A binder for this bacterial DUF3303 domain-containing protein faces a mixed chemical problem. The site combines nonpolar side chains from a helix and a sheet with an exposed strand edge and a polar rim, so covering it means burying hydrocarbon while finding partners for the polar groups that lose water. All structures and effects described here are computed, not measured.

Target sequence: MRMMMKMQLDTAAGSRAIADGSLPKLMQDTMGRLQPEAAYFGPDDGVRTAFIVFDLKDPSQLPSISEPLFSSVNAKITLFPVMNQEDLQKGLQELASS

Starting binder, 94 residues: SDRESRVFTLLFLLFLALDDDDDSSSDDLLFEVTPEDPDTVGVRIADDDGEETDASLPPDDLDKVADKILEMLKALGFDVDNLREALESFLESQ

The binder lays its first helix across the site and pairs its first strand with the target's edge. Each step makes replacements in the reference, the best binder so far.

## Step 1: D28E

With D28E, the binder is predicted to bind about as before. This loop aspartate has no steady contact, and the longer glutamate only grazes target P43, while binder L16 loses target L9. The position appears peripheral, and the reference stands.

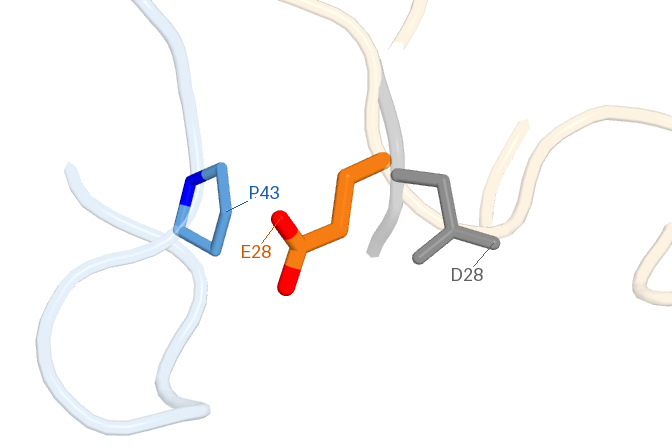
Binder D28E near target P43, with the old side chain gray, the new one orange and target residues blue. The close-ups each come from a single predicted structure, whose polar contacts are dashed; some don't hold up in repeat predictions, and the text doesn't count them.

## Step 2: S5A and F15Q

S5A with F15Q likely makes a looser binder than the reference, by prediction, and is dropped. In the first helix, A5 keeps target M31 but loses the serine's hydrogen bond to target Q28. Q15 still meets target F41 and R48 and adds backbone hydrogen bonds to G42 and T49. These may not repay the lost ring and hydroxyl, whose costs cannot be separated.

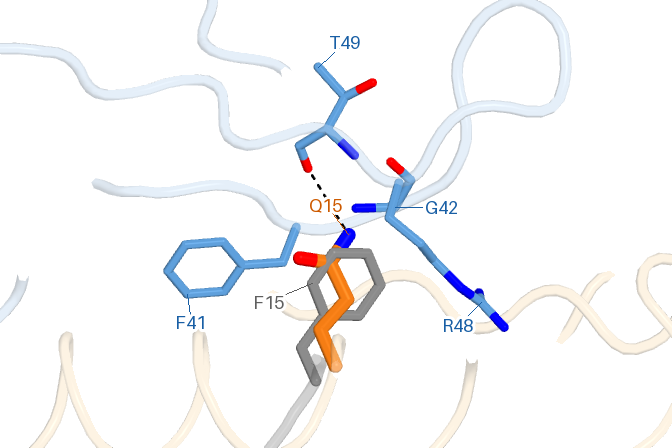
Binder F15Q with target F41, G42, R48 and T49.

## Step 3: L11I and V33T

For this binder, L11I with V33T is predicted to hinder binding greatly, and neither is kept. Helix residue 11 still touches target F41, and strand residue 33 keeps its backbone bond to target A39, but binder F8 loses target A38 and A39. Branching near the helix backbone, or a hydroxyl in nonpolar surroundings, may disturb the fit.

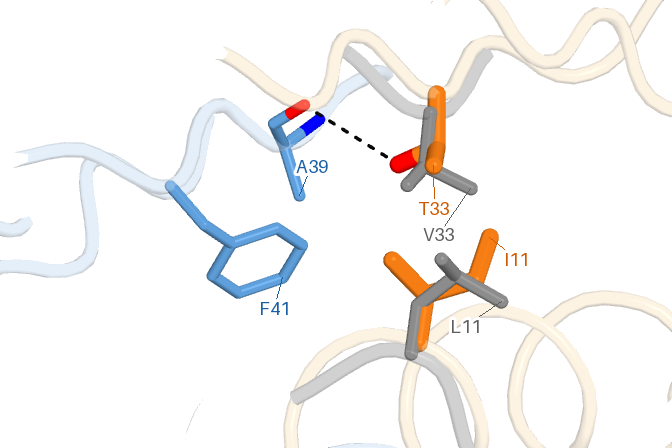
Binder V33T and L11I with target A39 and F41.

## Step 4: F12R

Given F12R, the binder is expected to bind far less readily, so the reference holds. From the first helix, F12 reaches a pocket of target M7, L9, M27, M31, F41 and A50. The arginine variant cannot be placed reliably, plausibly because these residues offer its charge no partner.

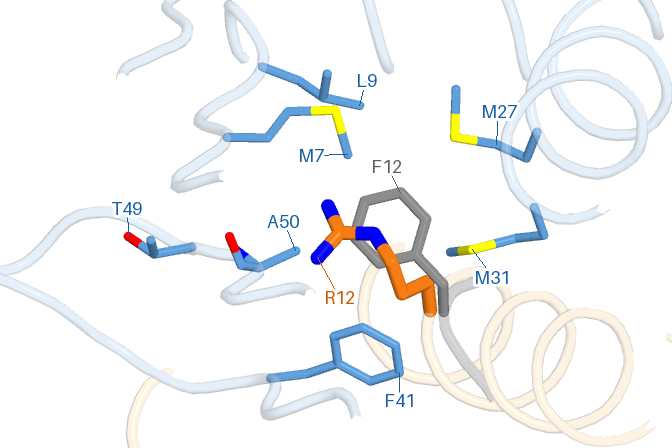
Binder F12R, laid onto the earlier pose, with target M7, L9, M27, M31, F41, T49 and A50.

## Step 5: F31I and T34V

F31I with T34V gives a tighter binder in the prediction and becomes the reference. In the pairing strand, I31 preserves both the backbone bond and the packing with target F41. T34 rested against target A38, whereas V34 only brushes E37 and A38. The contacts do not explain the gain, and neither replacement can claim it alone.

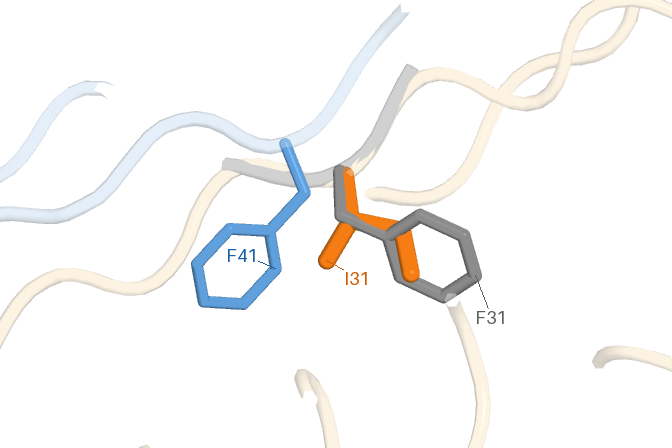
Binder F31I beside target F41.

## Step 6: F15Y and V33L

F15Y with V33L is predicted to hinder binding severely and is discarded. Y15 keeps target F41, G42 and R48 and adds a hydrogen bond to the G42 backbone. L33 retains its strand pairing and now presses against target A39 and F41. Meanwhile, binder S5 loses its bond to target Q28 and binder F12 loses target L9, suggesting a shifted helix.

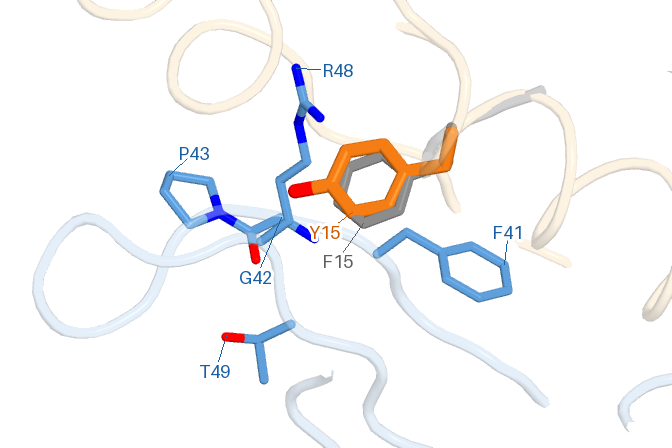
Binder F15Y with target F41, G42, P43, R48 and T49.

## Step 7: F15Y

With F15Y alone, predicted binding is about as before, and the reference stays. The ring keeps its contacts and again bonds to the backbone of target G42, perhaps just repaying the hydroxyl's loss of water. This points to V33L, alone or in combination, as the previous step's liability.

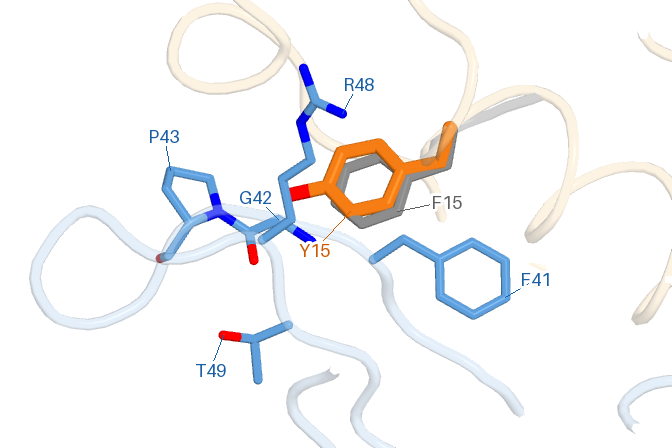
Binder F15Y among target F41, G42, P43, R48 and T49.

## Step 8: F15M and V41M

F15M with V41M is expected to make a looser binder and is set aside. M15 touches target F41 and R48, with a backbone hydrogen bond to R48, but gives up G42. Binder residue 41, in the second strand, has no steady target contact in either form. A flat ring may suit position 15 better than a flexible chain, although V41M could act through the fold.

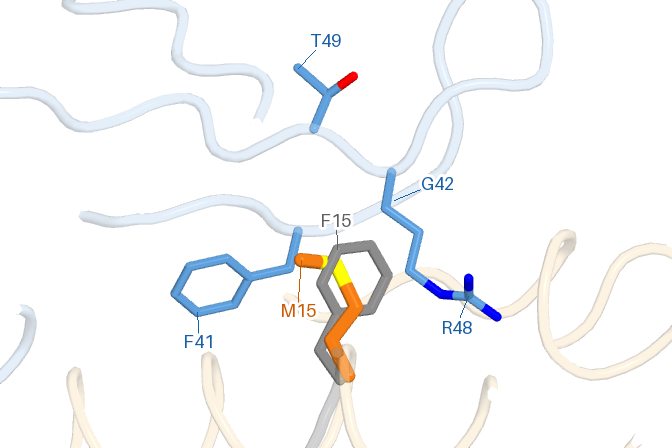
Binder F15M with target F41, G42, R48 and T49.

## Step 9: L13A and L18V

L13A with L18V sharply hinders predicted binding and is rejected. In the first helix, L13 covers target L23 and P24, while L18 only skims target R48. The variant has no dependable modelled placement. Losing L13's nonpolar cover is a plausible cause, though valine is also a poorer helix former than leucine.

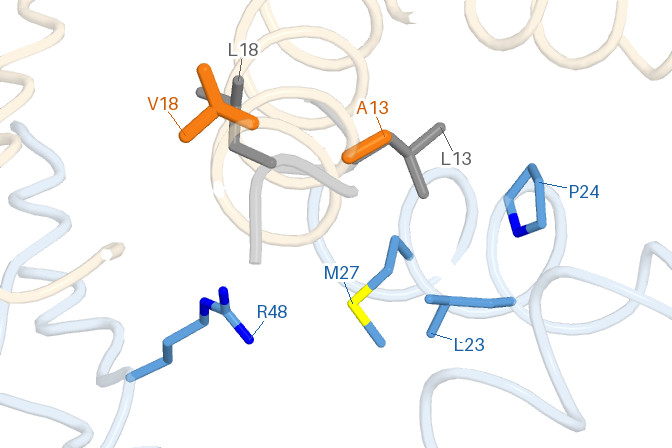
Binder L13A and L18V with target L23, P24, M27 and R48.

## Step 10: R6G and L11F

Carrying R6G and L11F, the binder is predicted to bind far less readily, and both are dropped. G6 loses the arginine's faint contact with target Q28, and F11, despite its size, makes less contact with target F41 than leucine did. Glycine may loosen the helix, or the ring may fit poorly.

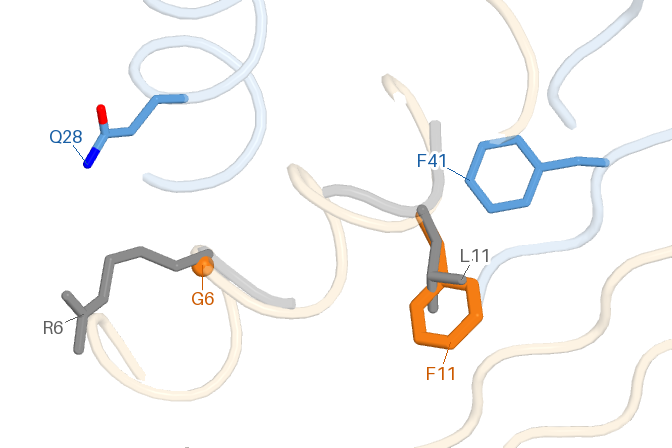
Binder L11F and R6G with target Q28 and F41.

## Step 11: F12A

F12A makes a much looser binder in the model, leaving the reference unchanged. Of the ring's partners, target M7, L9, M27, F41 and A50, alanine retains only F41. Binder L13 and L16 gain contacts nearby without compensating. Taken with F12R, this suggests that the pocket needs both bulk and nonpolar character.

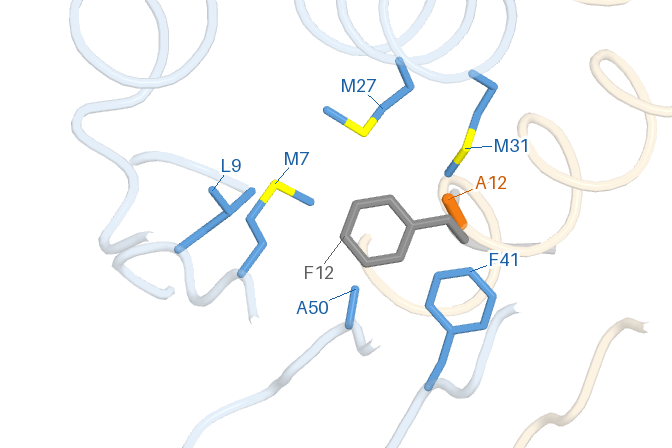
Binder F12A with target M7, L9, M27, M31, F41 and A50.

## Step 12: S5Y and E32Q

S5Y with E32Q is computed to hinder binding greatly and is not kept. Y5 spreads over target M31, Q35 and P36 but forfeits the bond to Q28, and binder S1 loses its backbone bond to target Q35. Strand residue 32 still lies against target Y40. Crowding at the helix start is plausible, though the lost charge may also matter.

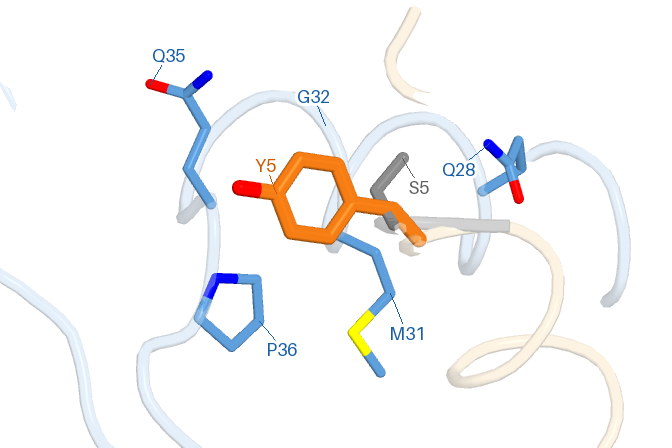
Binder S5Y with target Q28, M31, G32, Q35 and P36.

## Step 13: V34I

With V34I, the binder is expected to bind much as before, so valine stays. Isoleucine turns light contact with target E37 and A38 into firmer packing against A38. This strand position seems to tolerate an extra carbon without profiting from it.

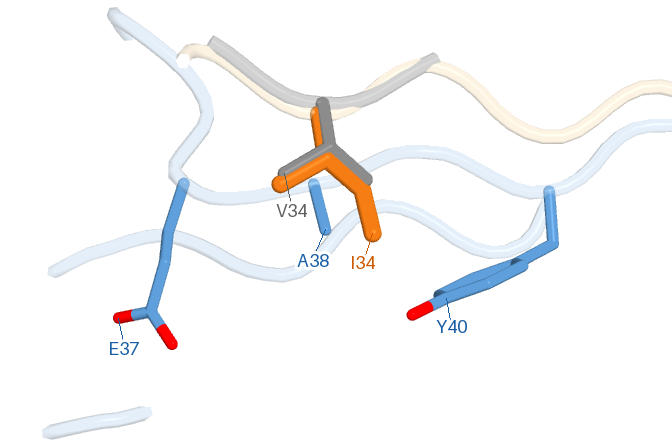
Binder V34I with target E37, A38 and Y40.

## Step 14: R6N and P35Y

R6N with P35Y yields a looser predicted binder and is dropped. At the strand's end, proline only brushes target P36 and E37, whereas Y35 lies against E37 and bonds to its backbone. N6 and binder Q94 gain hydrogen bonds to target Q28, but binder S5 and T9 lose theirs. That exchange, or the tyrosine's bulk, may outweigh the new pairing.

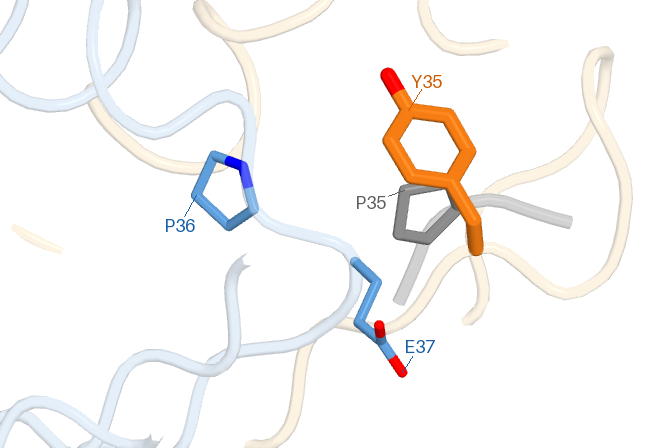
Binder P35Y with target P36 and E37.

## Step 15: P35V

For this binder, P35V is predicted to help binding, and it enters the reference. Valine supplies the backbone NH that proline lacks and favors strand geometry. It rests against target E37 and bonds to its backbone, which probably explains the gain. Tyrosine made that bond too, but here the side chain is compact and the bonds to target Q28 survive.

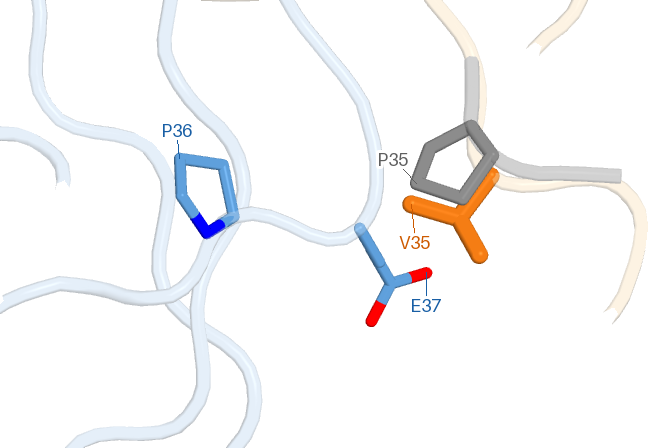
Binder P35V with target P36 and E37.

## Step 16: F15Y

With F15Y on the new reference, modelled binding again stays about level, and phenylalanine remains. Tyrosine keeps target F41, G42 and R48 and adds the G42 backbone bond. Either ring appears adequate.

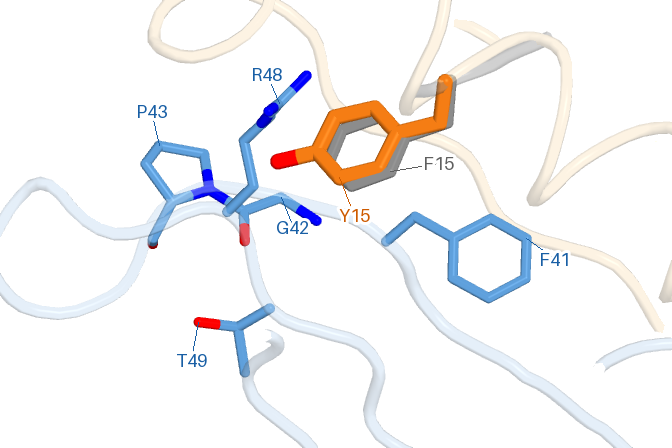
Binder F15Y alongside target F41, G42, P43, R48 and T49.

## Step 17: F90Y

F90Y is expected to make the binder neither tighter nor looser and is not adopted. From the third helix, F90 leans on target P24 and Q28. Tyrosine keeps P24 and trades packing against Q28 for a hydrogen bond, apparently an even exchange.

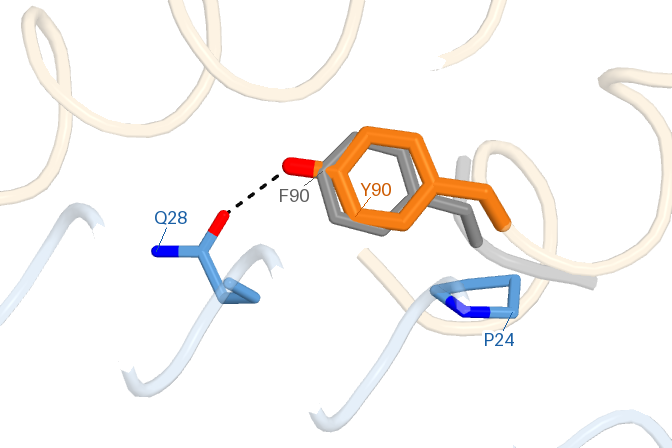
Binder F90Y with target P24 and Q28.

## What the target asks of a binder

The best design carries F31I, T34V and P35V. It has a confidently modelled interface and is predicted to bind far better than the start.

Final binder: SDRESRVFTLLFLLFLALDDDDDSSSDDLLIEVVVEDPDTVGVRIADDDGEETDASLPPDDLDKVADKILEMLKALGFDVDNLREALESFLESQ

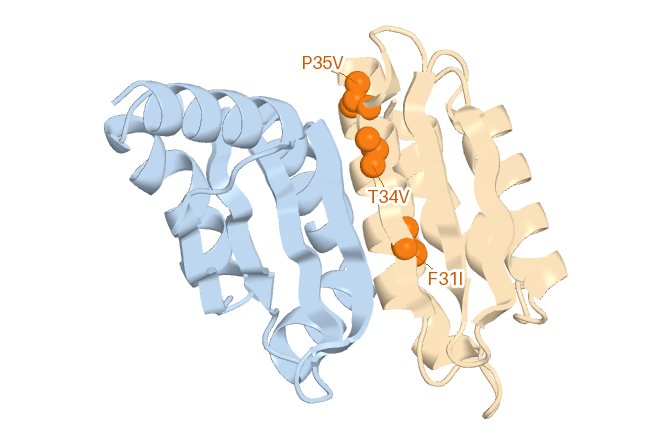
The final complex, with the target pale blue, the binder pale orange and side chains that differ from the start as orange spheres.

The predictions favor a large nonpolar anchor at binder position 12, where phenylalanine fills the pocket and both arginine and alanine are very costly. Around it, the favored helix keeps F8, L11 and L13 against nonpolar target surface and an aromatic ring at 15. At the rim, binder S5 and T9 hydrogen bond to target Q28, and binder D19 forms a salt bridge with target R48.

Along the strand, they favor compact, branched side chains, with binder I31, V33 and V35 pairing with the backbone of target F41, A39 and E37, and valine or isoleucine at 34. They disfavor proline at 35 and, on evidence from paired replacements, leucine or threonine at 33 and a bulky residue at 5. Added side-chain hydrogen bonds at 15 and 90 bring no predicted advantage.